# Mutating a minibinder against a PadR family regulator

A helical tyrosine stood out at this site, offering the binder both a ring to pack against and a backbone to hydrogen-bond with. It belonged to the target, a PadR family transcriptional regulator from Hominifimenecus microfluidus.

Target sequence: MANKELFTRSATEMIVLTVLAEQDMYAYQIGQEIKQRSHGLFSLSDGVLYSILYKLAKAGYVTEWTEESNRRIRVYYHLEPSGHEHYRNCLKEFYRAFSCLSEILPPEESMNEP

Starting minibinder, 80 residues: GESELDADDPERRRRAERLAREEGLTLEEYAVKNAALTQTDENDDYYIVFEGRDGKVYILRASREELERVLALRREAARQ

A model of the two together, with the target as the first chain:
Amino acid sequence: MANKELFTRSATEMIVLTVLAEQDMYAYQIGQEIKQRSHGLFSLSDGVLYSILYKLAKAGYVTEWTEESNRRIRVYYHLEPSGHEHYRNCLKEFYRAFSCLSEILPPEESMNEP
Amino acid sequence: GESELDADDPERRRRAERLAREEGLTLEEYAVKNAALTQTDENDDYYIVFEGRDGKVYILRASREELERVLALRREAARQ
């Protein structure tokens, strides 16, 4: 059984990986994309997002590259092939855990109105 | 309670600087040694992010000059 804290951490990292798997982005873009796609449900603080990106980069899953435009530097993140494999494995583990939880938890339609 | 995640907390910056000094390094050199990630936001604010040997993740606001020094040091390390 996935522990509650582990599930939450895996979901947050997996969401970040999902947007990076589609296109290179800088941190603000990642945060906005997640917020927009989740209708605000997953609104990551900057600290959480930066820590996830650092961890991914330290593991070699993400690399950064820089763009200078209008005397501004922007740092974009790129998901490496090893990062794509890690992402796929994270998805597999998530759906396995989700399937297990679906067998344990009551079905959504059994929940009463407040 | 969340000051260790505050990029403008002078106590966290001083702690990171002390860790660097204990190894004979500038803050930028220490950050690069610890595989620092650089970061920019929509307001052109820059940050460097790294884990110190104390196990804490430091998120420090950086000037453009500091960011450029980190990037330059990283390029030098990659050539070696």
């Amino acid at each position: 059984m996935a522990n509650k804290e582990l599930f939450t951490r895996s979901a947050t990292e997996m969401i970040v990986l999902t947007v990076l798997a589609e296109q290179d982005m800088y941190a603000y873009q990642i945060g906005q994309e997640i917020k927009q796609r989740s209708h605000g449900l997953f609104s990551l603080s900057d600290g959480v997002l930066y820590s996830i990106l650092y961890k991914l980069a330290k593991a070699g899953y993400v690399t950064e590259w820089t763009e200078e435009s209008n005397r501004r530097i922007r740092v974009y993140y790129h998901l490496e092939p090893s990062g794509h494999e890690h992402y796929r494995n994270c998805l597999k583990e998530f759906y396995r855990a989700f399937s297990c939880l679906s067998e344990i938890l009551p079905p959504e339609e059994s929940m009463n109105e407040p | 309670g969340e000051s260790e995640l505050d990029a403008d907390d002078p106590e966290r910056r001083r702690r990171a600087e002390r860790l660097a000094r204990e190894e004979g390094l500038t803050l930028e050199e220490y950050a690069v040694k610890n595989a620092a990630l650089t970061q920019t936001d929509e307001n052109d604010d820059y940050y460097i992010v790294f884990e110190g040997r104390d196990g804490k993740v430091y998120i420090l606001r950086a000037s453009r000059e500091e960011l450029e020094r980190v990037l330059a040091l990283r390029r030098e390390a990659a050539r070696q």

All structures and effects on binding were computed, not measured, with each outcome reflecting how a structure prediction model rated the interface.

That tyrosine, target Y54, met binder N34, L37, V49 and E51. Nearby, target Y50 lay against binder Q39, Y47, V49 and I59. The binder's first two strands also hydrogen-bonded to the target's strands, and its third helix covered target E64, T66 and I73.

## Trial 1: A35G and N43D

The loop mutations A35G and N43D ranked level with the start, which remained the working design. Glycine only grazed target Y54, as alanine had, and neither residue at binder position 43 held a lasting contact. Binder T40 picked up packing on target V75, to no evident benefit.

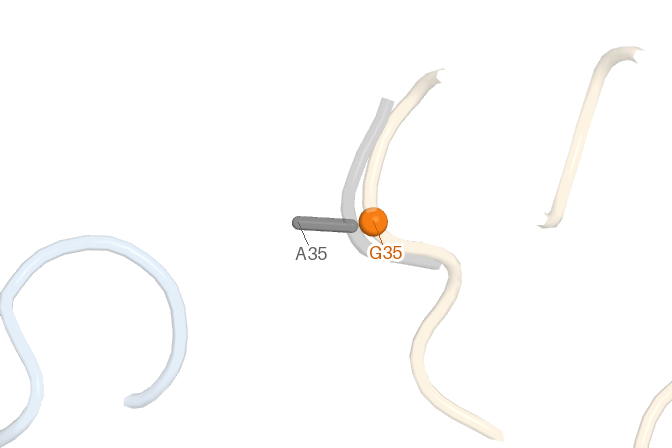
A35G is shown with the old side chain in gray and the new in orange; target residues, blue in close-ups, are too distant to appear here. The close-ups each come from a single predicted structure, whose polar contacts are dashed; a bond that most other predictions lack is treated as absent in the text.

## Trial 2: A35G

Alone, A35G left the ranking essentially unchanged and was not kept. Removing the methyl group preserved the glancing contact with target Y54. Binder E51 lost its salt bridge to target K58, which suggested that this pairing contributed little.

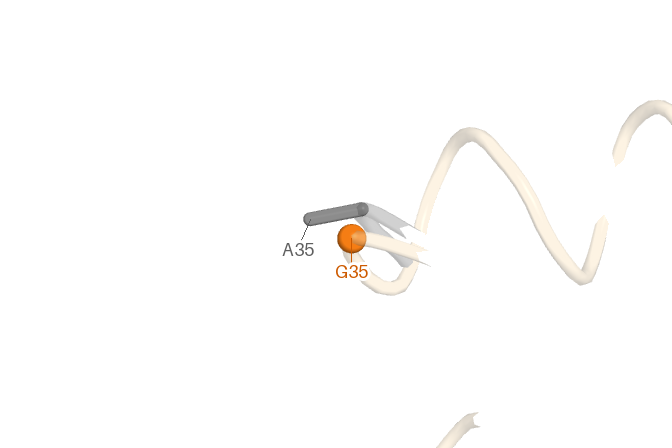
A35G is shown, with no target residue near enough to draw.

## Trial 3: N34D

N34D, in the second helix, performed on a par with the working design and was set aside. Aspartate kept the backbone hydrogen bond to target Y54, a kind of contact that can survive a change of side chain. Elsewhere, binder E42 gained a hydrogen bond to target Y28, while binder E51 lost its backbone bond to target Y54 and binder T40 left target R74.

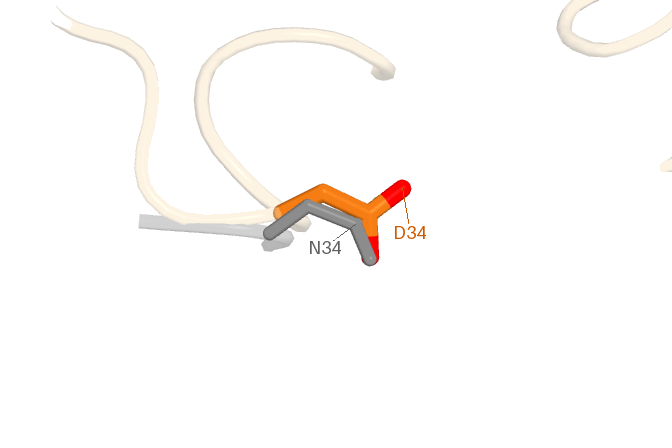
N34D is shown, with no target residue within drawing range.

## Trial 4: A35R and D44N

Combining A35R with D44N made no appreciable difference in silico, and neither was retained. The loop arginine reached beyond alanine's range to hydrogen-bond with the backbone of target K58. On the binder's second strand, neutral N44 still rested on target R72 but gave up the salt bridge. The gain and loss may have cancelled, or both may have been minor.

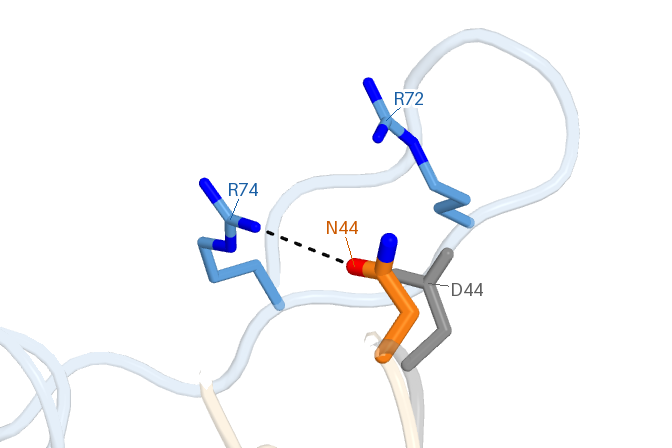
D44N is shown with target R72 and R74.

## Trial 5: D44Y and R74Y

The D44Y and R74Y variant underperformed in silico and was dropped. Binder D44, on the second strand, had formed a salt bridge with target R72, and binder R74, on the third helix, with target E64. The mutant could not be placed reliably, so its contacts were unknown. Replacing complementary charges with bulky rings was a plausible cause, but neither mutation could be blamed individually.

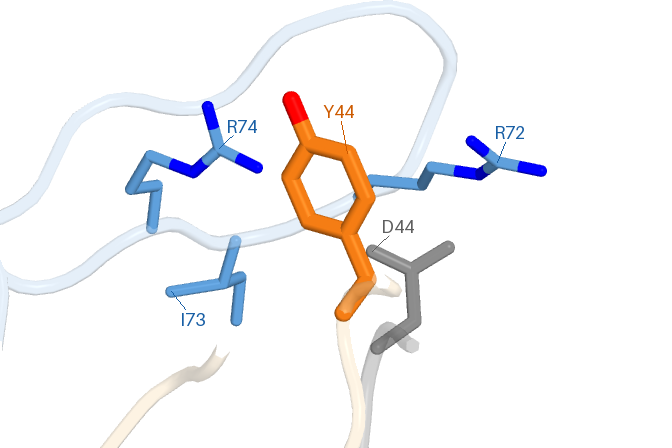
D44Y is shown with target R72, I73 and R74.

## Trial 6: V49F

V49F ranked higher and became the working design. On the second strand, valine had touched target Y50 and Y54, whereas phenylalanine settled on Y50 alone. Binder A36 now met target Y54, and binder T40 met target V75. In exchange, binder N34, Y47 and I59 lost contacts with target Y54, Y50 and G47, respectively. Ring-to-ring packing may have helped, although the wider rearrangement could also have been responsible.

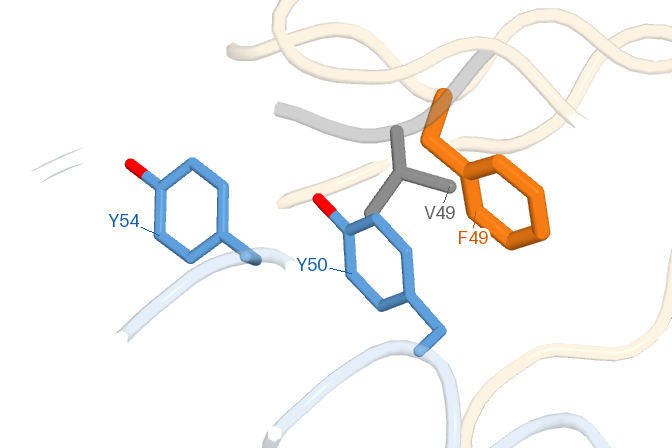
V49F is shown with target Y50 and Y54.

## Trial 7: Q39V

Q39V outperformed the working design in silico by a wide margin and was carried forward. In the F49 background, this first-strand glutamine had rested on target A27; valine lay against target Y50 instead. Its branched, nonpolar side chain favors strands and probably suited the aromatic surface. Binder E68 also drew away from target I73 and from the like-charged target E68, possibly easing repulsion.

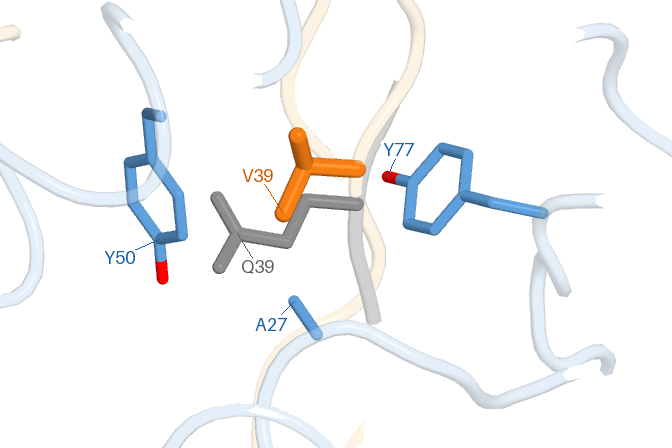
Q39V is shown with target A27, Y50 and Y77.

## Trial 8: A35G

Made alongside V39 and F49, A35G ranked higher and joined the working design. Alanine had no stable contact here, while glycine brushed target Y54 and K58. Binder N34 regained its backbone bond to target Y54, and binder L37 and F49 added packing on target Y50 and S51, respectively. Binder A36 and V57 left target Y54, and the salt bridge from binder E51 to target K58 disappeared.

Because the same mutation had been neutral earlier, its benefit seemed to depend on context. Glycine's flexibility may have let the loop settle around the altered strands.

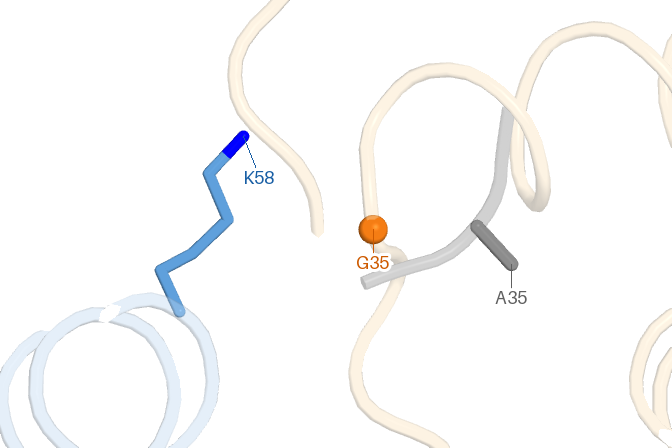
A35G is shown with target K58.

## Trial 9: E2V

The ranking held steady with E2V, which was not adopted. Near the binder's N-terminus, glutamate had only skimmed target D46, and valine found no consistent partner. Binder L5 came to rest on target G47, but neither that nor removing an acid near another acid appeared to matter.

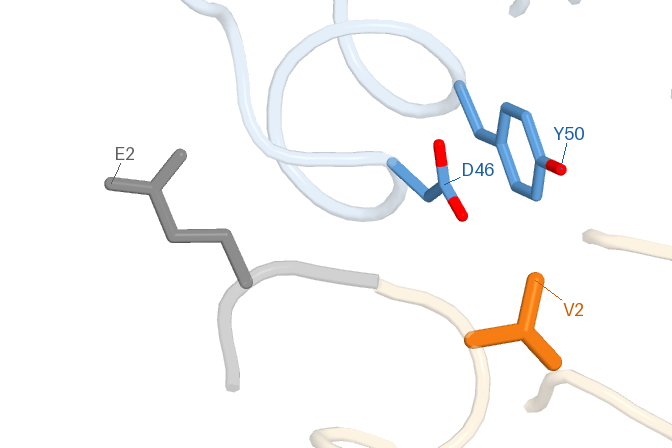
E2V is shown with target D46 and Y50, the old binder overlaid on the new pose.

## Trial 10: T38Y

T38Y ranked lower, so threonine stayed on the first strand. Tyrosine preserved the backbone bonds to target E64 and Y77 but exchanged threonine's additional hydrogen bond to E64 for packing on target E64 and V75. Binder T40 lost its packing on target V75, and binder L71 parted from target T66. A small hydroxyl-bearing residue apparently fitted better than a ring that could displace its neighbours.

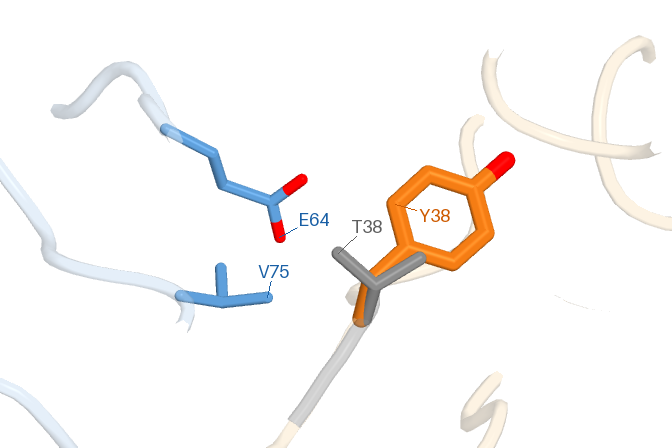
T38Y is shown with target E64 and V75.

## Trial 11: L5Y and F49V

Together, L5Y and the reversion F49V roughly matched the working design and were not kept. The loop tyrosine grazed target G47, where leucine had made no lasting contact. Valine retained target Y54 but released Y50 and S51. Among other shifts, binder D41 gained a hydrogen bond to target Y50, while binder Y46 lost its bond to the backbone of target I73, possibly an even trade.

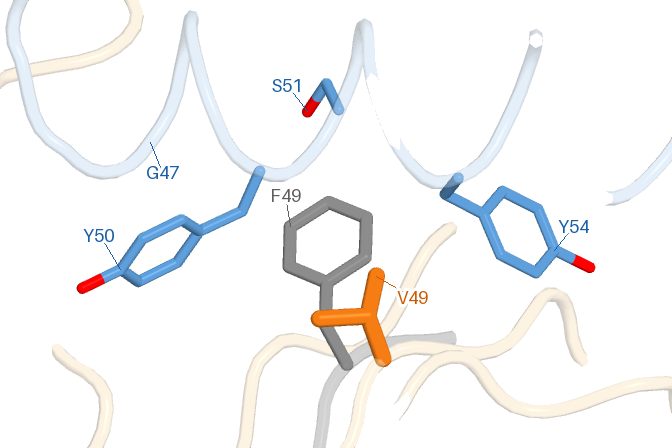
F49V is shown with target G47, Y50, S51 and Y54.

## Trial 12: L5Y

L5Y by itself ranked about the same, leaving the working design as it was. Unlike leucine, tyrosine reached target D46, G47 and Y50, but only faintly. Read with the previous trial, this suggested that reverting position 49 was also close to neutral in this background.

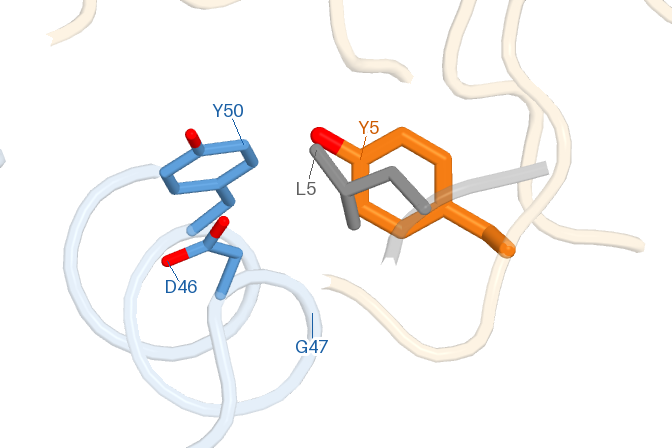
L5Y is shown with target D46, G47 and Y50.

## Trial 13: T40I and F49V

Pairing T40I with F49V brought no clear change in rank, and the pair was set aside. On the first strand, threonine had packed against target R74 and V75 and hydrogen-bonded to the V75 backbone. Isoleucine, lacking a hydroxyl, simply packed against target I73 and V75. Binder V49 again kept only target Y54. Binder Y47 and I59 regained target Y50 and G47, perhaps offsetting the separation of binder Y46 from target I73.

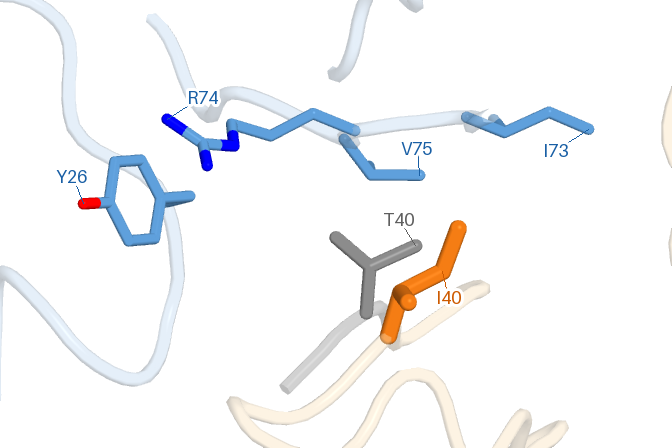
T40I is shown with target Y26, I73, R74 and V75.

## Trial 14: R64H

R64H, in the third helix, ranked alongside the working design and was not retained. Histidine lay against target I73 as arginine had, and binder L71 joined it there. This packing did not appear to need a long, positively charged side chain.

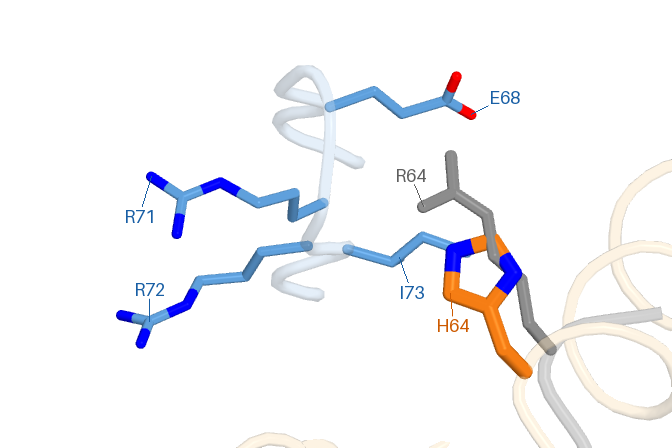
R64H is shown with target E68, R71, R72 and I73.

## Trial 15: D45N and F49V

With D45N and F49V, both on the second strand, the variant outperformed the working design in silico and replaced it. Position 45 had no persistent target contact before or after. Valine kept target Y54 and relinquished Y50 and S51, while binder Y47 and I59 returned to target Y50 and G47. Binder L37 shifted from target Y50 to E64, and binder F50 left target Y54.

The contacts did not explain the gain, since similar shifts had accompanied F49V in neutral trials. Removing a negative charge from an acidic stretch of the binder might have helped, but D45N was never tested alone.

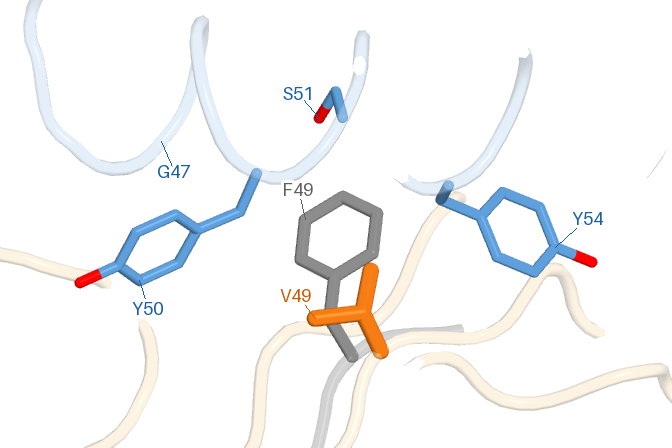
F49V is shown beside target G47, Y50, S51 and Y54.

## Trial 16: R64Q

R64Q left the ranking about where it stood and was not adopted. Arginine had been hydrogen-bonding to the backbone of target S69 and N70; glutamine bonded to that of target R71 instead. Both packed against target I73, as histidine had, so that shared contact may have mattered more than the particular polar partner.

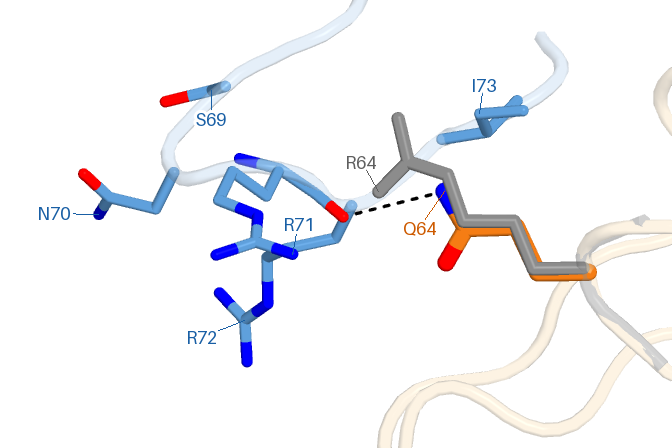
R64Q is shown with target S69, N70, R71, R72 and I73.

## Trial 17: L37M

L37M performed comparably in silico, and leucine stayed. On the first strand, methionine preserved packing against target L53, Y54 and Y77 while exchanging E64 for Y50. This largely hydrophobic patch seemed to accept either nonpolar side chain.

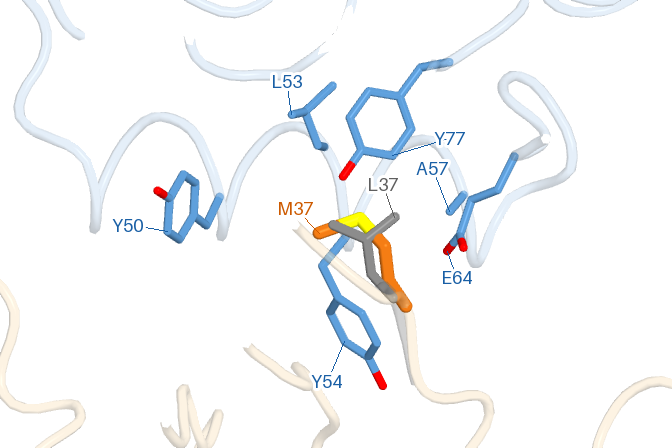
L37M is shown with target Y50, L53, Y54, A57, E64 and Y77.

## The resulting design

The best design was that of trial 15, carrying A35G, Q39V and D45N, with position 49 back at valine. It ranked far higher than the start, and its interface was predicted with confidence.

Final sequence: GESELDADDPERRRRAERLAREEGLTLEEYAVKNGALTVTDENDNYYIVFEGRDGKVYILRASREELERVLALRREAARQ

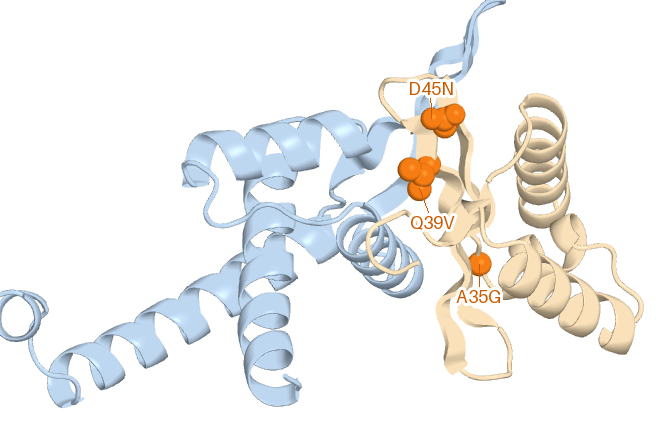
The whole final complex is shown with the target in pale blue, the binder in pale orange and side chains that differ from the start as orange spheres.

## What this target wants from a binder

The predictions favored nonpolar coverage of the target helix bearing Y50 and Y54. Valine at binder position 39, against target Y50, gave the largest step. Leucine or methionine served at 37, with binder Y47 and I59 completing the cover. Phenylalanine at 49 helped early but was later dispensable, and glycine at 35 helped only after the strands had changed. Asparagine at 45 was favored together with V49, for reasons unresolved.

Along the target's strands, the favored design used backbone hydrogen bonds and a small polar threonine at binder position 38, facing target E64. Binder T40 and Y46 bonded to the target backbone, although an isoleucine variant at 40 lost those bonds without a net penalty. Position 64 accepted arginine, histidine or glutamine against target I73.

The predictions disfavored tyrosine at 38, and the joint replacement of binder D44 and R74, whose charges complemented the target's, with tyrosines. Faint contacts from the binder's N-terminal loop offered no gain in predicted binding.